Side-chain substitutions in a minibinder against a Clostridium protein

The target is a predicted transcriptional regulator from Clostridium, possibly a single domain of it.

Target sequence: MFKHEIGRKLKAARENANLKQSDVAKIIGSTFQKISSFETGRTRVDLETLIRLCEIYNVDADYILSTDKKNSNNLTLKPEESNLIVKFRQLPDSVKEDITDFINMKYNKLTISFLKNK

Starting minibinder sequence: SEEEGYEIYRALLKMQVTLYKLLKQTKSPKNQKILQDALEKIGQLLDAANQGKDPIKQLEEGIRVFEEVLRRV

All structures and binding effects described here are computed estimates, and only experiments could confirm them.

The first variant carries A48L+E67R, which the model predicts will strengthen the interface with the target. Position 48, in binder helix 2, makes no steady target contact as alanine or leucine. In helix 3, E67 has none either, while R67 comes near target K116, a pairing of like charges that would normally be unfavorable. The contacts therefore do not explain the gain, and neither substitution can be credited alone. Both are kept, and this design becomes the parent, the best so far and the basis for the next variant.

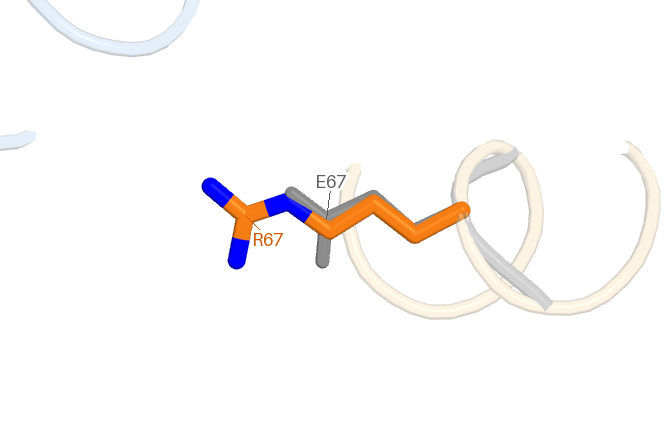
E67R, with the old binder laid onto the new pose and no target residue near enough to draw; close-ups show old side chains in gray, new ones in orange and target residues in blue. These views use one predicted model apiece and draw its polar contacts as dashes; the text follows the consensus of the predictions, so the two can differ.

With Q25A, the complex is predicted to be about as tightly bound as before. Neither glutamine nor alanine at this helix 1 position touches the target consistently, so shortening the side chain appears to cost nothing. The parent is unchanged.

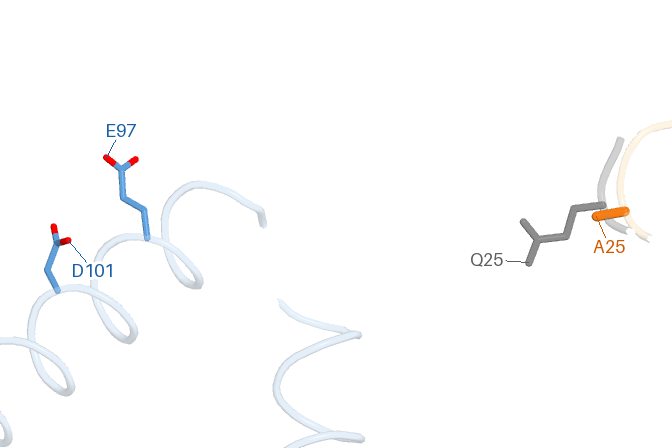
Q25A, with target E97 and D101.

By prediction, Q16F+E60W is a large loss for binding. In the parent, Q16 of helix 1 rests against target L47, and E60 of helix 3 has no lasting contact. The variant cannot be placed on the target with confidence, so its new contacts are unknown. Either bulky aromatic group might be hard to accommodate, and both substitutions are discarded.

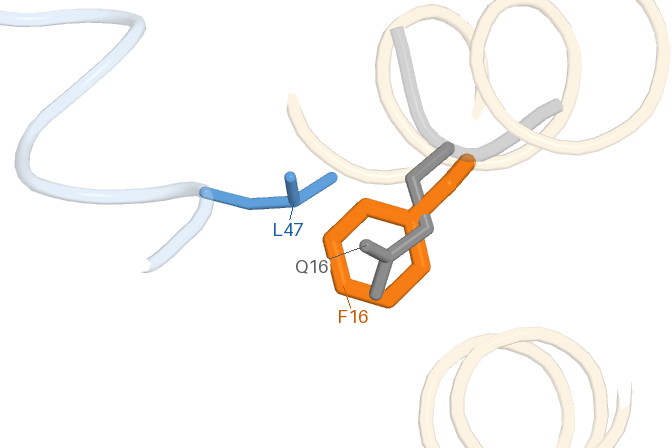
Q16F, with target L47.

As a result of Y9V+E60S, much of the predicted affinity is lost. Binder Y9, in helix 1, lies against target I6 and R44 and hydrogen-bonds to the backbone of target V45. Valine has neither the reach nor the hydroxyl to do the same. This is a plausible cause, but no reliable pose emerges, and a contribution from replacing the noncontacting E60 cannot be excluded. The parent stays.

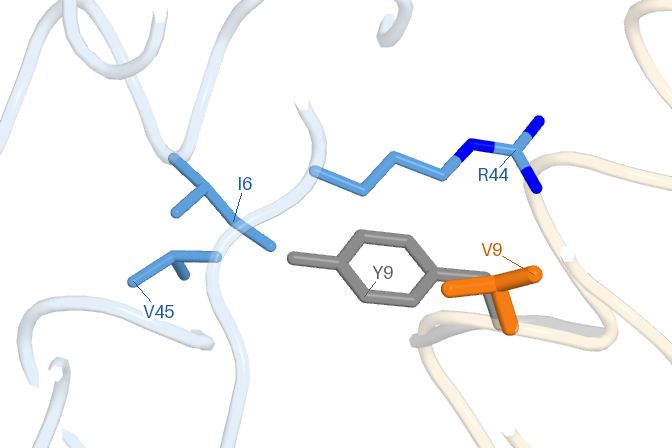
Y9V, laid onto the earlier design's pose, with target I6, R44 and V45.

Under K14Y+K21R, both in helix 1, modelled binding is worse. Binder K14 leans on target L65. Tyrosine keeps that contact and adds packing and a hydrogen bond with target D62, while binder V17 gains contact with target L47. However, K21 forms salt bridges with target D60 and D62, and arginine retains only the one to D62. The new contacts may not make up for the lost charge pair, though the two effects cannot be separated. Neither substitution is kept.

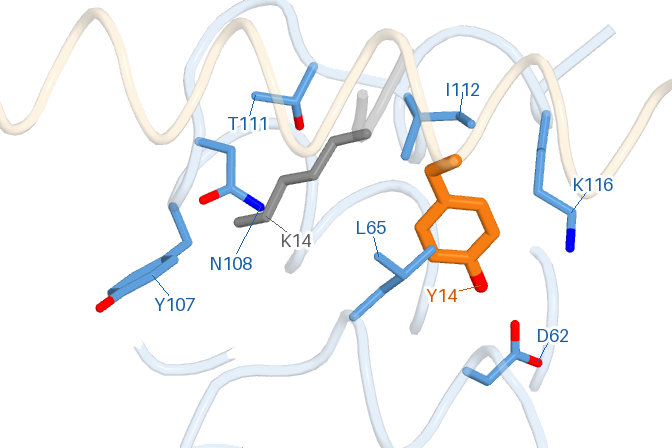
K14Y, with nearby target residues including D62 and L65.

The Y6F+L59I variant's computed affinity sinks below the parent's. Binder Y6, in helix 1, sits against target F2 and I6 and hydrogen-bonds to the I6 backbone. Phenylalanine keeps the packing and also touches target K3, but without a hydroxyl it loses the hydrogen bond, and the pose shifts. Position 59, in helix 3, makes no steady contact in either form. The missing hydroxyl is the likelier cause, although it is not isolated here, and the pair is dropped.

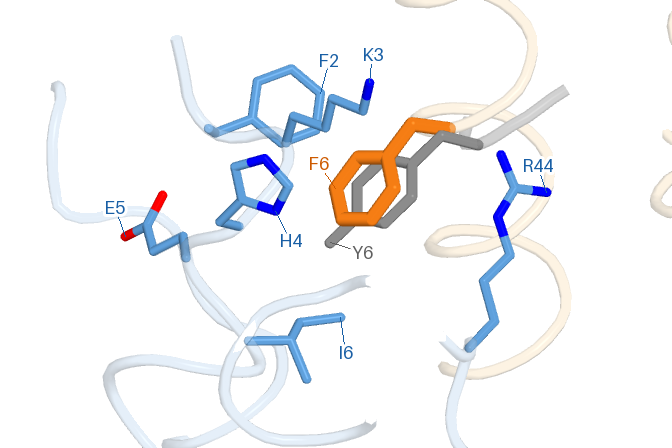
Y6F, with target residues F2 through I6 and R44.

The model predicts that I63V leaves the strength of the interface about the same. In helix 3, the parent's isoleucine touches target K116, whereas the smaller valine touches target F102. An exchange of partners with so little effect suggests that neither contact is decisive. The parent keeps I63.

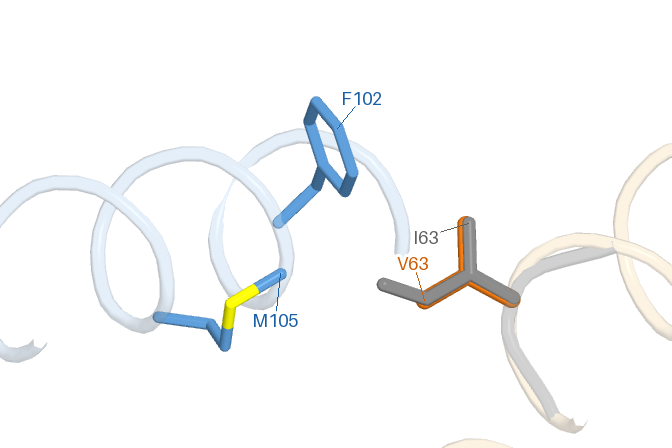
I63V, with the old binder laid onto the new pose, beside target F102 and M105.

With Y6Q, the modelled complex seems more loosely bound. Glutamine hydrogen-bonds to target H4, but gives up the tyrosine's packing on target F2 and I6 and its bond to the I6 backbone, and the binder moves. Together with the phenylalanine variant, this suggests that the site favors a ring and a hydroxyl on the same side chain. Y6 is retained.

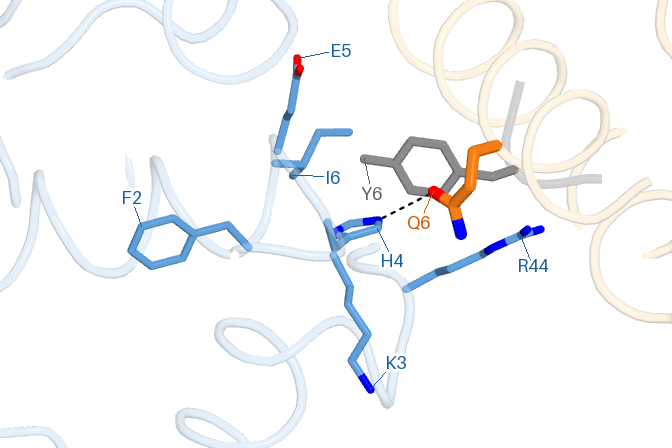
Y6Q, with target residues F2 through I6 and R44.

Y9M registers as a large loss for predicted binding. Methionine still touches target R44, as binder L46 now does too, but the contact with target I6 and the hydrogen bond to the target V45 backbone disappear. Because this substitution comes alone, it shows directly how much the prediction depends on Y9. A flexible, nonpolar chain apparently cannot stand in for a rigid ring that holds a hydroxyl against the backbone. Y9 stays.

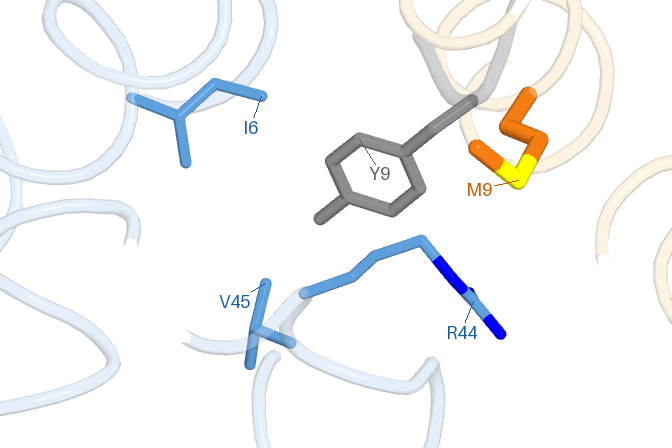
Y9M, with target I6, R44 and V45.

As a result of N50Y, computed affinity falls steeply. Binder N50, in helix 2, hydrogen-bonds to target R44. Tyrosine instead lies against target T43 and R44 and bonds to the backbone of target G41. The pose shifts, and binder Y6, Y20 and L46 pick up contacts with target E5, L47 and R44, respectively. Meanwhile, binder Y9 loses its bond to target V45, and binder L13 leaves target L47. The large ring seems to gain local contacts by displacing more valuable ones, and it is not adopted.

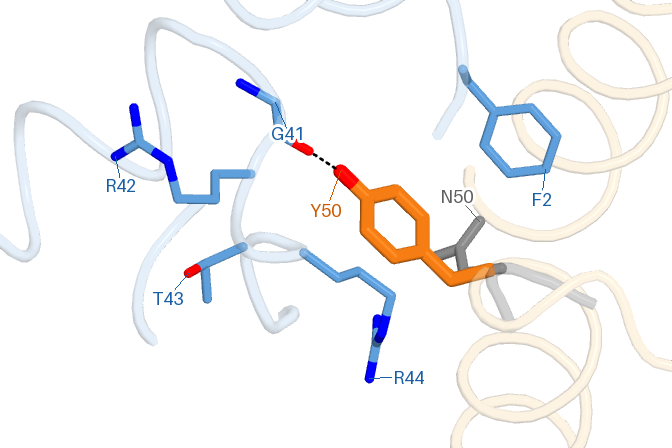
N50Y, with the old binder laid onto the new pose, beside target residues including G41, T43 and R44.

Under G5N, binding to the target is predicted to be better. Glycine at this position in helix 1 only grazes target R44, whereas asparagine hydrogen-bonds to it. A small amide is a suitable acceptor for an arginine, and this added bond probably accounts for the gain. Replacing a flexible glycine may also steady the helix. G5N is carried forward, joining A48L+E67R in the new parent.

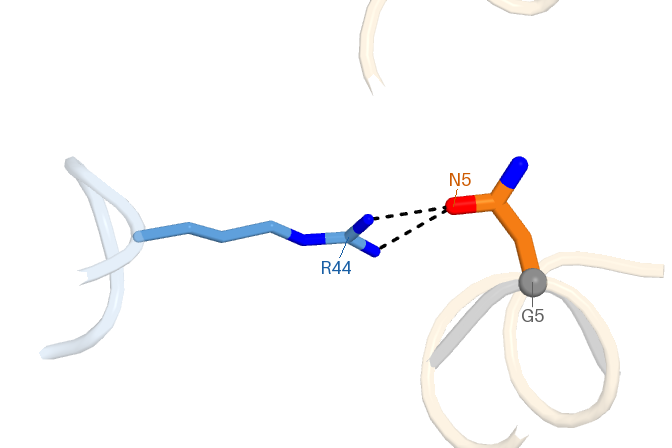
G5N, with the old binder laid onto the new pose, beside target R44.

The K21I variant's affinity is expected to fall below the parent's. Isoleucine is uncharged and makes no steady target contact, so the lysine's salt bridges to target D60 and D62 are gone. This agrees with the earlier variant containing K21R and suggests that the acidic patch is best met by a positive group that reaches both aspartates. K21 remains.

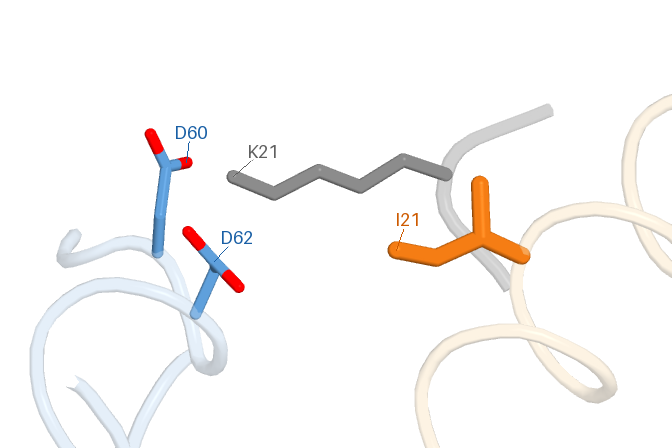
K21I, with target D60 and D62.

According to the model, N5M+L70S greatly weakens the interface. Methionine removes the amide that bonds to target R44, and serine removes the helix 3 leucine that lies against target L115. No trustworthy pose is found. The loss could stem from the polar contact, the hydrophobic one or both, and the parent is kept.

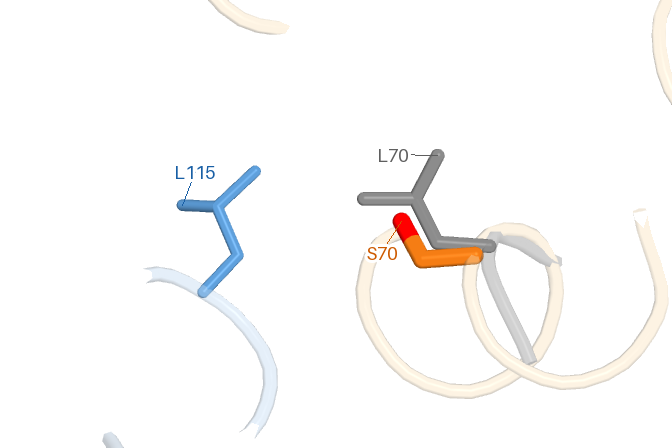
L70S, laid onto the earlier design's pose, with target L115.

With L22K, the computed complex seems about as tightly bound as the parent's. The pose shifts, but neither side chain at this helix 1 position engages the target steadily. Although it neighbors K21 in sequence, the added positive charge finds no lasting partner on the target. The substitution is not carried forward.

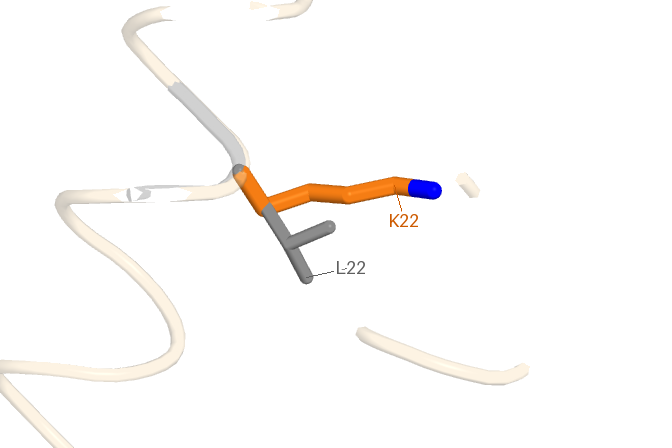
L22K, with the old binder laid onto the new pose and no target residue near enough to draw.

In the prediction, Y9F+L13I is a large loss for binding. Phenylalanine lacks the hydroxyl with which Y9 can bond to the target V45 backbone. L13, one turn along helix 1, nestles among target L47, L50 and L65, and isoleucine, which branches closer to the backbone, may fit there less well. The variant has no dependable pose, so neither explanation can be checked. Both changes look conservative, yet the pair is not tolerated and is set aside.

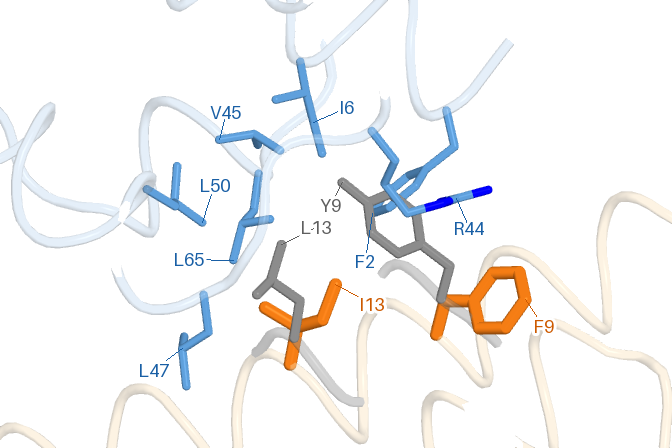
Y9F+L13I, with target residues including I6, R44, V45, L47, L50 and L65.

As a result of Q16V+L70I, predicted affinity drops sharply. Valine preserves the contact of position 16 with target L47, but isoleucine at 70 no longer holds against target L115. The pose shifts, and binder N5 loses its hydrogen bond to target R44. Both new side chains are beta-branched and less suited to a helix, so either could alter how the binder sits. The parent stands.

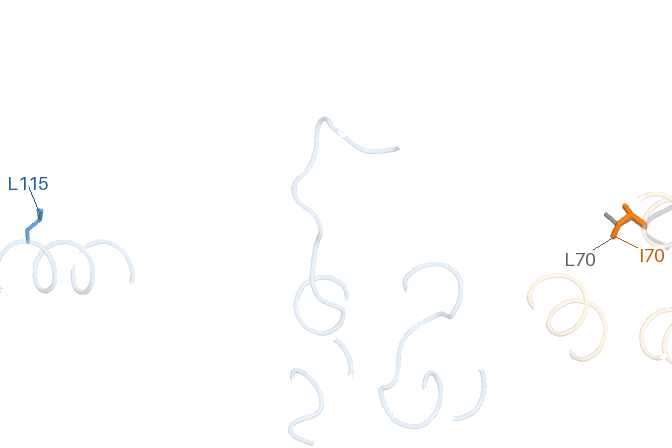
L70I, with target L115.

Under Q58R, modelled binding is essentially unaffected. The binder shifts, but this helix 3 position has no steady target contact before or after, which probably explains why the extra charge matters so little. Q58 is left in place.

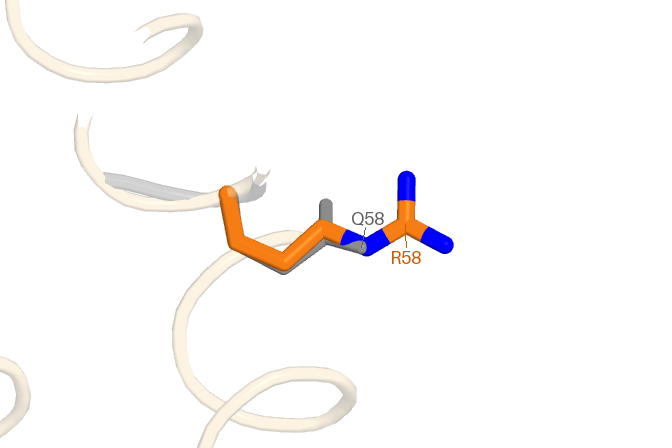
Q58R, with no target residue near enough to draw.

The R10S+L39V variant's predicted affinity sinks far below the parent's. Binder R10, in helix 1, forms a salt bridge with target E5, whereas serine only brushes target I6 and L65. Position 39, in helix 2, has marginal contact with target L47 as either residue. The pose shifts, bringing binder Y20 against target L47 and breaking the bond from binder N5 to target R44. Lost contact at position 10 or altered packing within the binder at 39 could be responsible. Neither substitution is kept.

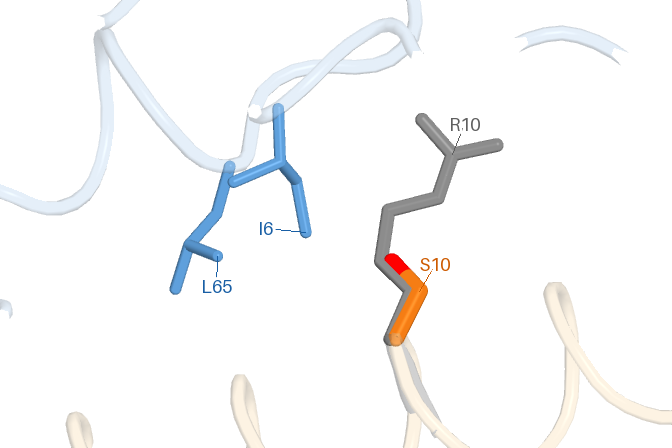
R10S, with the old binder laid onto the new pose, beside target I6 and L65.

The model predicts that R10L leaves the interface about as strong as before. Leucine gives up the salt bridge with target E5 and settles against target L65 and T67. Binder Y6 and Y9 also lose their contacts with target I6, including the backbone hydrogen bond from Y6. The new hydrophobic packing may offset these losses. The salt bridge is thus dispensable in this setting, and its loss alone is unlikely to explain the serine variant. The parent keeps R10.

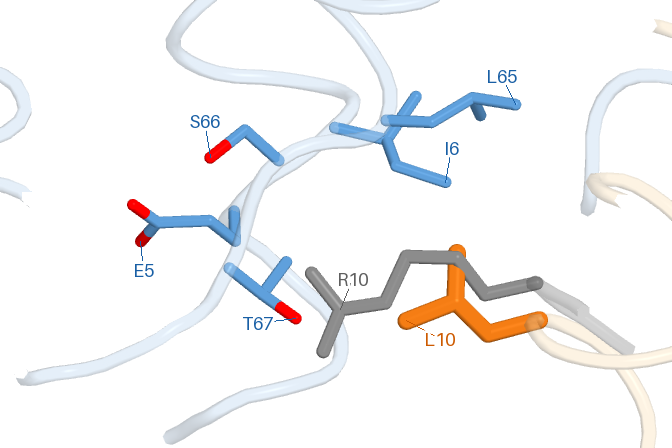
R10L, with target E5, I6, L65, S66 and T67.

The best design overall is the starting minibinder with G5N+A48L+E67R. It is predicted to bind better than the start, and its interface is modelled with confidence.

Final minibinder sequence: SEEENYEIYRALLKMQVTLYKLLKQTKSPKNQKILQDALEKIGQLLDLANQGKDPIKQLEEGIRVFREVLRRV

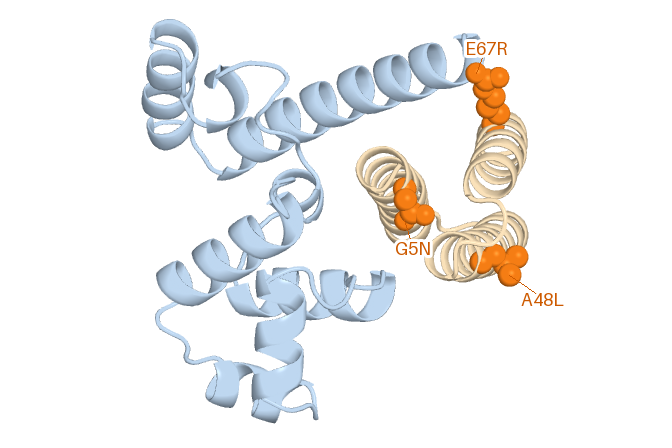
The final complex, with the target in pale blue, the binder in pale orange and the side chains that differ from the start as orange spheres.

The predictions favor a binder whose first helix carries most of the interface. Tyrosine is preferred at position 9, covering target I6 and R44 and bonding to the V45 backbone, and at position 6, against target F2 and I6. Small amides at binder positions 5 and 50 suit target R44, and lysine at 21 suits target D60 and D62. Position 10 accepts either arginine, paired with target E5, or leucine, packed against target L65 and T67.

Between these polar anchors, binder L13, K14, Q16, V17 and Y20 cover a hydrophobic surface formed by target L47, L50, I51, A61 and L65. In helix 3, binder F66 and L70 meet target L115. None of these residues was changed alone, so keeping them is the cautious choice, although their individual importance is unresolved.

The predictions argue against replacing either anchoring tyrosine, putting a large ring at position 50 or removing the charge at 21. The changes tried at binder positions 22, 25, 58 and 63 make little difference. For this target, a new contact appears most useful when it adds to the existing ones without displacing them.